The surface that this nanobody covers is made of helices lying beside a stretch of beta strand, with hydrophobic side chains scattered among charged ones. It belongs to a helix-turn-helix transcriptional regulator from Methylobacterium. Every structure and binding effect described here is inferred by computation, not observed in an experiment.

Target sequence: MDIELAARQLEALGNPTRLKVYRALAGAGREGLPVGELQRRVGIPASTLSHHLRRLIETGLAVQERQATTLLSRAVQPAMRSLVAFLAEGCGVD

Starting nanobody: QVQLQESGGGLVQAGESLRLSCAASGGTLSNNFMGWFRQAPGKEREFVASITPLGVPYYAMDFVKGRFTISRDNSKNTLYLQMNSLKPEDTAVYYCAAAEGLIIIRRPGNVDYWGQGTQVTVSS

The two are predicted to dock like this:
Amino acid sequence: MDIELAARQLEALGNPTRLKVYRALAGAGREGLPVGELQRRVGIPASTLSHHLRRLIETGLAVQERQATTLLSRAVQPAMRSLVAFLAEGCGVD
Amino acid sequence: QVQLQESGGGLVQAGESLRLSCAASGGTLSNNFMGWFRQAPGKEREFVASITPLGVPYYAMDFVKGRFTISRDNSKNTLYLQMNSLKPEDTAVYYCAAAEGLIIIRRPGNVDYWGQGTQVTVSS
Repeated sequence: MDIELAARQLEALGNPTRLKVYRALAGAGREGLPVGELQRRVGIPASTLSHHLRRLIETGLAVQERQATTLLSRAVQPAMRSLVAFLAEGCGVD
Repeated sequence: QVQLQESGGGLVQAGESLRLSCAASGGTLSNNFMGWFRQAPGKEREFVASITPLGVPYYAMDFVKGRFTISRDNSKNTLYLQMNSLKPEDTAVYYCAAAEGLIIIRRPGNVDYWGQGTQVTVSS
């Protein structure tokens, strides 16, 4: 795993609201959530949610996919597992 | 308007490697999802790989896992596909793709800009 990507993922998770967004997606599993349902669960305005989703998606911790007329968001479980494994190895790997 | 041009295709023998390139012009794609699709004769265009603006890759099912690597160089506005251990079943026209917004590229309907395609032929 690239240390620069790991740092960007940690920065993305280091915001309380964005962490809540990530956890809501992770809890929803592989099906993900429609944007409206995610907004309802986290309790934030649509524009705020879009900003946080962009930060998660850009780093690969979440994805957003259009299926027909529905826009679904979900957590990328393998990316989270890779980040956790990288951190567990210690700081000697650059 | 953004235009995509693939290169690097050709005829190779099974087991060999090819590196495809996709140069973008008429705009910068550093903030876009990009990806590769392929279309074998008589088949529908199928997803191969996509990559986030920050370089996080997503690959189609296990049939390409470990053999293909997608990458991008935003300073050159270029997308790459490294294809190793090629098999005759990889024979297809390969298309570069880009999408506006934050929607991951996994299906043709997710794509806003297509390249012209480059032929890859793998003989046994």

Residues are numbered sequentially along each chain, not by an antibody scheme. In the starting model, the binder's CDR2 loop lies against target Leu5, Arg8, Glu58 to Gly60, and Val63. CDR3 follows the target strand from Val63 to Arg66, and Phe33 of CDR1 rests on target Ile57. Each step mutates the parent, meaning the best design so far, and is compared with it.

The first step puts tyrosine in place of Thr52 in CDR2 and threonine in place of Ile103 in CDR3, and predicted affinity falls. In the parent, Thr52 hydrogen-bonds to the backbone of target Glu58, and Ile103 leans on target Leu71. The variant cannot be placed reliably, so crowding by the ring and lost hydrophobic contact are only possible explanations. The parent stays.

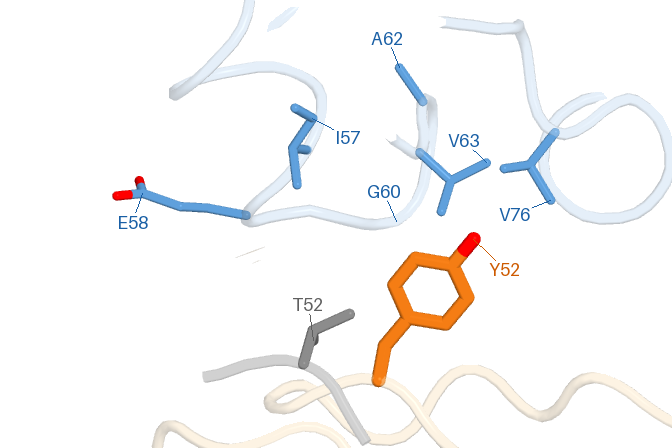
Tyrosine in place of Thr52, near target Ile57, Glu58 and Gly60, with the old side chain gray, the new one orange and target residues blue. These views use one predicted model apiece and draw its polar contacts as dashes; only those that persist from model to model count as bonds in the text.

Lysine in place of Glu100 and threonine in place of Ile105, both in CDR3, are favored by the calculation and carried forward. Neither position holds a steady target contact before or after. Binder Val56 gains a contact with target Thr59, but the contacts offer no direct explanation.

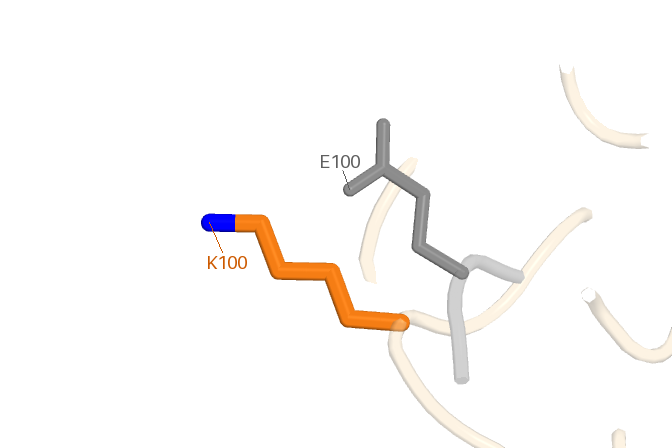
Lysine in place of Glu100, with no target residue close enough to draw.

Next come asparagine in place of Thr52 and phenylalanine in place of Ala99 in CDR3. The pair is expected to enhance affinity and joins the parent. Asn52 keeps the hydrogen bond to the Glu58 backbone, a role that suits a small polar side chain, while position 99 still has no steady contact. Nearby, binder Tyr58 trades a hydrogen bond to the target's Gly60 backbone for one to Arg74, and binder Leu54 shifts from target Glu58 to Leu5. This rearrangement may contribute, though neither mutation can be credited alone.

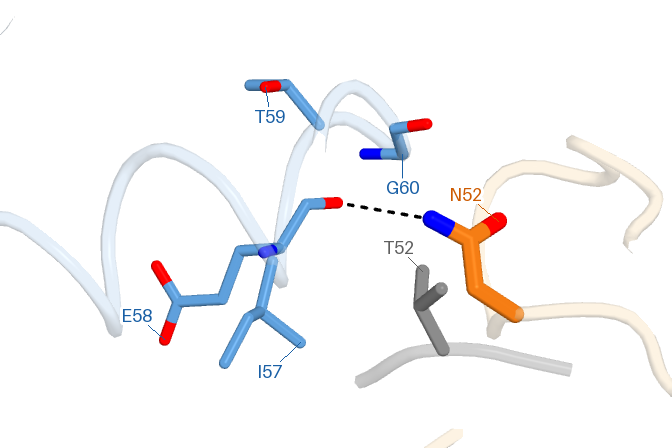
Asparagine in place of Thr52, beside target residues Ile57 to Gly60.

With leucine in place of Val56 in CDR2 and tryptophan in place of Arg107 in CDR3, predicted affinity falls sharply, and both are discarded. Val56 fits against target Leu5 and Gly60, whereas Arg107 only grazes target Ala68. Both replacements add bulk that may be hard to accommodate, but there is no dependable model of the complex to confirm it.

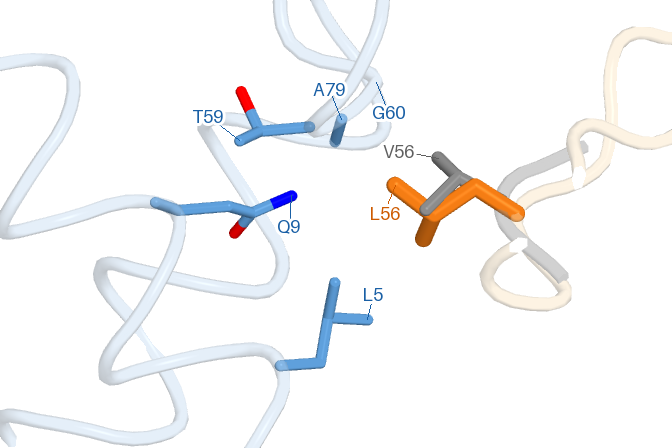
Leucine in place of Val56, near target Leu5, Gln9, Thr59 and Gly60.

Isoleucine in place of Leu54 and glutamine in place of Tyr58, both in CDR2, come out behind in the prediction. Ile54 keeps the contact with target Leu5 and adds Arg8 and Thr59. Gln58 still bonds to target Arg74 and touches Val76, but loses the tyrosine's contact with Val63. The ring's packing may therefore matter beyond the hydrogen bond. The parent is retained.

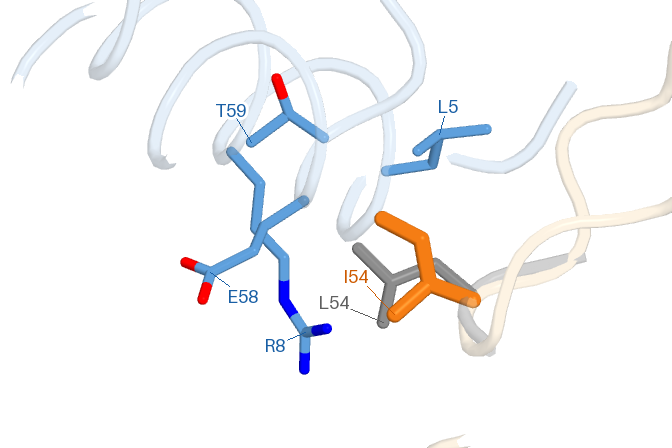
Isoleucine in place of Leu54, among target Leu5, Arg8, Glu58 and Thr59.

Leucine in place of Thr105 and glutamine in place of Asn110 are strongly disfavored by the calculation and dropped. In the parent these CDR3 residues merely brush the target, Thr105 at Glu65 and Arg66, and Asn110 at Arg66. Such light contacts do not explain the loss, and the variant has no trustworthy binding geometry.

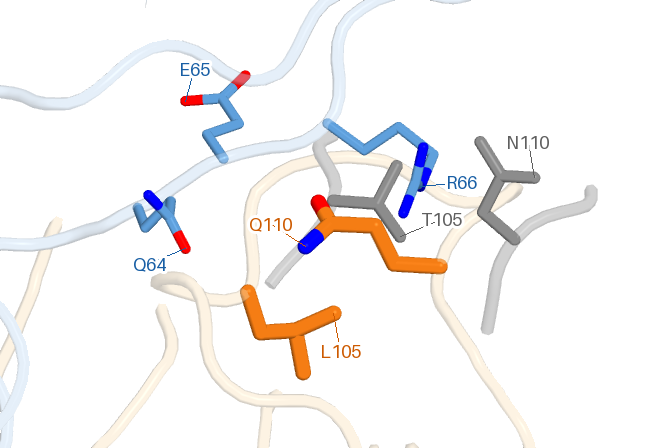
Leucine in place of Thr105 and glutamine in place of Asn110, laid onto the parent's pose near target Gln64, Glu65 and Arg66.

The next step places three mutations in CDR3: valine in place of Leu102, leucine in place of Ile103 and histidine in place of Arg106. Together they are predicted to be very harmful and are not kept. In the parent, Leu102 lies against target Arg54 and Ile57, Ile103 meets target Gln64 and Leu71, and Arg106 forms a salt bridge with target Glu65, albeit near the like-charged Arg74. Mostly neutral histidine would weaken that bridge, and the altered hydrophobic shapes might fit less well, but the variant's position is too uncertain to tell.

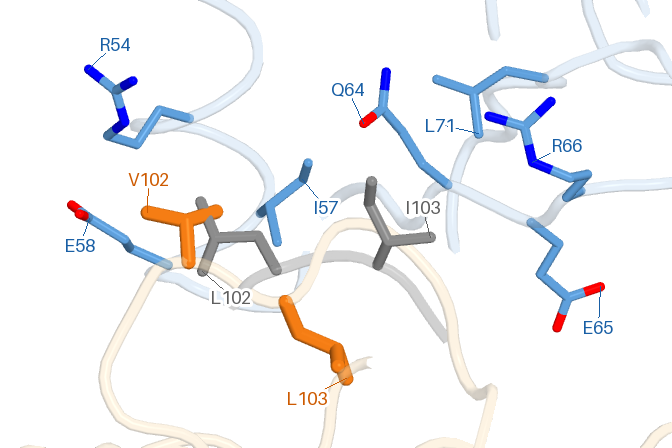
Valine in place of Leu102 and leucine in place of Ile103, near target Arg54, Ile57, Gln64 and Leu71.

Glutamate in place of Phe33, with glycine in place of Arg106, is expected to reduce affinity greatly, so the parent stands. The mutations remove a ring from target Ile57 and a positive partner from target Glu65, and no convincing complex emerges. Glycine may also loosen CDR3 where it follows the strand.

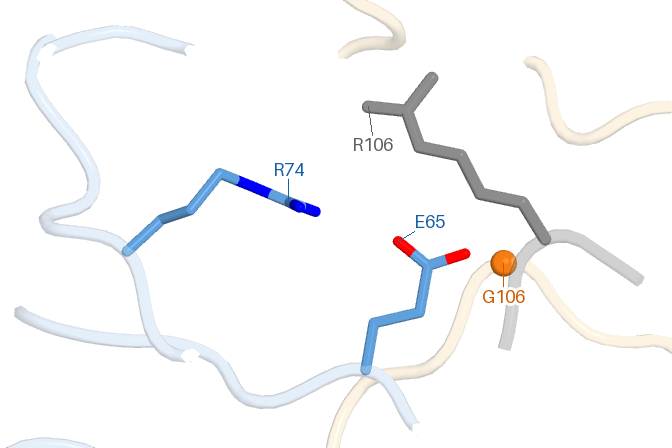
Glycine in place of Arg106, near target Glu65 and Arg74.

Valine in place of Arg107 and glycine in place of Pro108 come out ahead in the prediction, giving a new parent. The faint contact between Arg107 and target Ala68 disappears, and neither new residue steadily touches the target. Removing proline's backbone restraint might let CDR3 settle differently, though the contacts do not show why the pair helps.

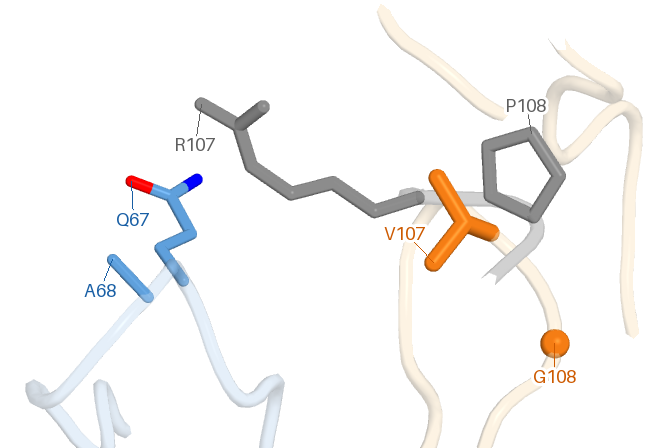
Valine in place of Arg107 and glycine in place of Pro108, near target Gln67 and Ala68.

When CDR2 takes isoleucine in place of Val56 and glycine in place of Tyr58, predicted affinity falls steeply and the variant is set aside. Ile56 touches target Leu5 and Gly60 just as valine does. Gly58, having no side chain, loses both the packing against target Val63 and the hydrogen bond to Arg74, and only skims Val76. The missing tyrosine is the likelier cause.

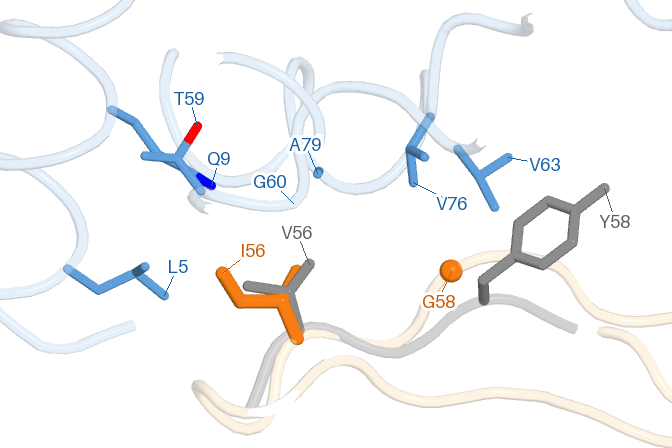
Isoleucine in place of Val56 and glycine in place of Tyr58, near target Leu5, Gly60, Val63 and Val76.

Asparagine in place of Phe33 and asparagine in place of Ile104 come out far behind in the prediction and are rejected. Ile104 in CDR3 normally lies across target Val63 and Glu65, while its backbone hydrogen-bonds to those of Gln64 and Arg66, much as neighboring strands pair in a sheet. Asn104 loses these bonds and hardly reaches the strand, and Asn33 lets go of target Ile57. A hydrophobic side chain at 104 may help hold the backbone in position.

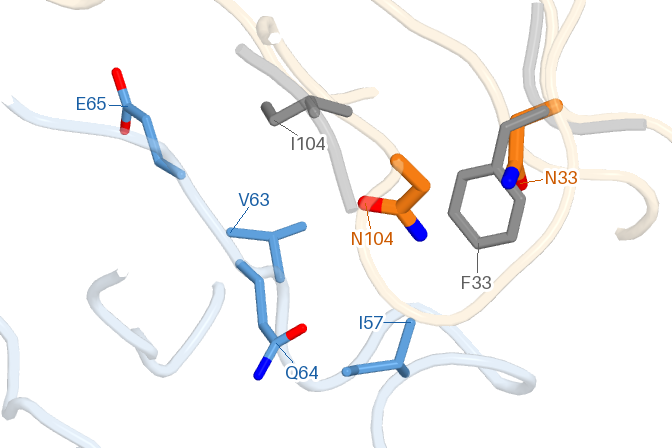
Asparagine in place of both Ile104 and Phe33, near target Ile57, Val63, Gln64 and Glu65.

Another step combines tyrosine in place of Asn32 in CDR1 with arginine in place of Val107 and glutamate in place of Gly109 in CDR3. Predicted affinity rises and all three are kept, returning position 107 to its original residue. None of these sites has a steady target contact before or after, so the gain is unexplained. Binder Phe33 also slips away from target Ile57, which suggests that this packing is dispensable.

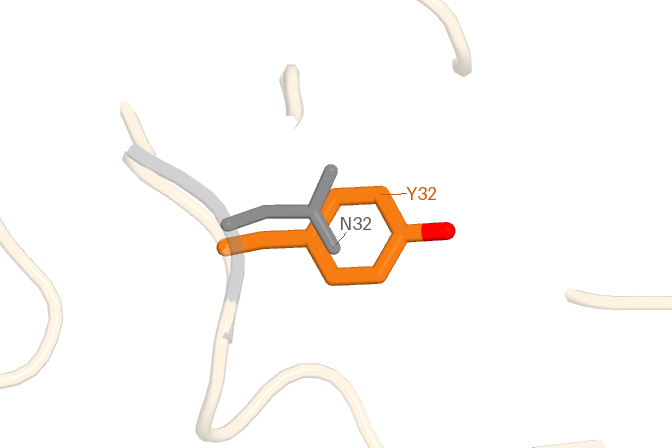
Tyrosine in place of Asn32, with no target residue near enough to show.

Leucine in place of Asn52, glutamine in place of Tyr58 and glutamine in place of Ile104 are heavily disfavored by the calculation, leaving the parent unchanged. Leu52 touches target Glu58, but its side chain cannot supply the hydrogen bond. Gln58 stays against target Val63 while losing the tyrosine's bonds to Glu65 and Arg74. Gln104 preserves both the strand packing and the backbone pairing, so the lost CDR2 bonds look the more probable cause, despite a new one from the backbone of binder Tyr59 to target Arg74.

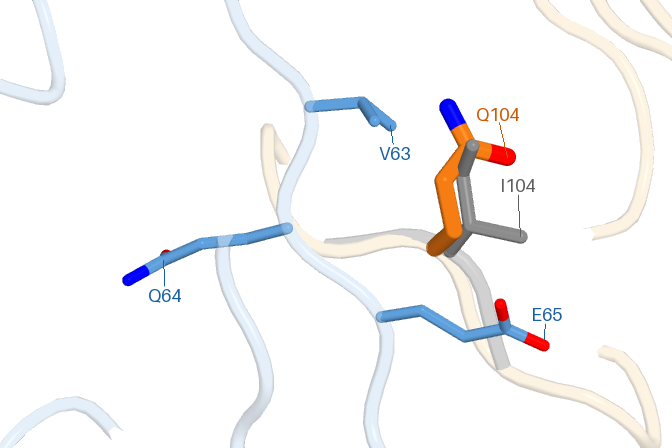
Glutamine in place of Ile104, along target Val63, Gln64 and Glu65.

Leucine in place of Phe33, glutamate in place of Leu102 and methionine in place of Asp112 in CDR3 are together predicted to be helpful, and they enter the parent. Phe33 scarcely reaches target Ile57 by now, and neither Leu33 nor position 112 makes steady contact. Glu102 keeps the leucine's contact with target Ile57, presumably through its methylene groups, but loses the one with Arg54. No salt bridge appears there, and binder Tyr58 loses its bond to target Glu65, so the contacts do not account for the gain.

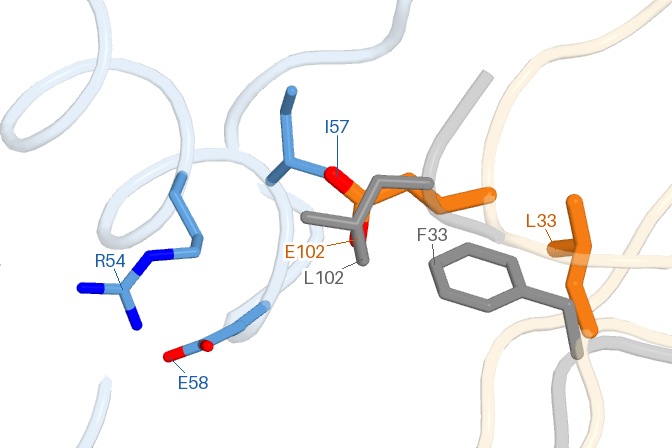
Glutamate in place of Leu102 and leucine in place of Phe33, near target Arg54, Ile57 and Glu58.

With threonine in place of Leu54 and tyrosine in place of Arg106, the design comes out far behind in the prediction and is abandoned. Leu54 covers target Leu5 and Arg8, while Arg106 now only brushes target Glu65. Smaller, more polar threonine may cover the helix poorly, although the variant yields no reliable complex in which to check.

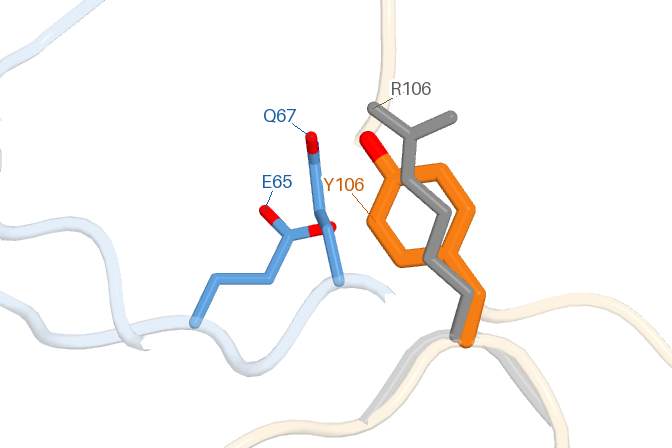
Tyrosine in place of Arg106, laid onto the parent's pose near target Glu65 and Gln67.

Glutamate in place of Leu54 and asparagine in place of Val56 are expected to reduce affinity severely, and neither is adopted. Both parent residues rest on target Leu5, with Leu54 also meeting Arg8 and Val56 meeting Gly60. The variant finds no well-defined placement. Burying polar groups against a leucine probably costs more than any attraction between the glutamate and target Arg8 could repay.

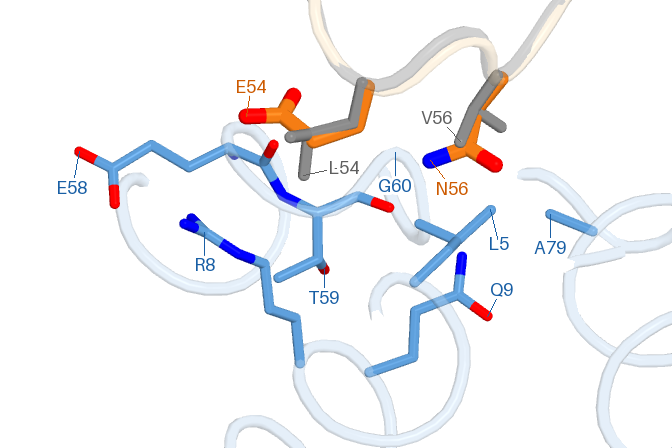
Asparagine in place of Val56 and glutamate in place of Leu54, laid onto the parent's pose near target Leu5, Arg8 and Gly60.

The best design overall is: QVQLQESGGGLVQAGESLRLSCAASGGTLSNYLMGWFRQAPGKEREFVASINPLGVPYYAMDFVKGRFTISRDNSKNTLYLQMNSLKPEDTAVYYCAAFKGEIITRRGENVMYWGQGTQVTVSS

It differs from the start in carrying Tyr32, Leu33, Asn52, Phe99, Lys100, Glu102, Thr105, Gly108, Glu109 and Met112. It comes out far ahead of the starting nanobody in the prediction, and its interface is modelled with confidence.

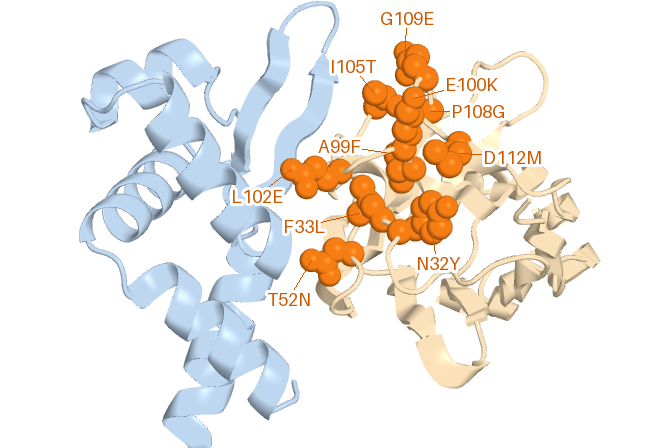
The whole final complex, with the target pale blue, the binder pale orange and the side chains that differ from the start as orange spheres.

Against this target, the predictions favor a binder that grips the helices with CDR2 and pairs with the strand through CDR3. In CDR2, that means a small hydrogen-bonding residue at 52 for the target's Glu58 backbone, hydrophobic Leu54 and Val56 over target Leu5, and Tyr58 to cover target Val63 and Val76 while bonding to Arg74. In CDR3, it means Ile103 against target Gln64 and Leu71, and Ile104 lying along the strand with its backbone bonded to Gln64 and Arg66. Position 102 can meet target Ile57 with either leucine or glutamate, and framework Asp62 adds a salt bridge to target Arg30.

The predictions argue against polar residues at binder positions 54, 56 and 104, bulky ones at 52, and replacing Tyr58, Ile103 or Arg106, though each of these changes is tested only alongside other mutations. The favored steps largely preserve the central contacts and vary the loop residues around them.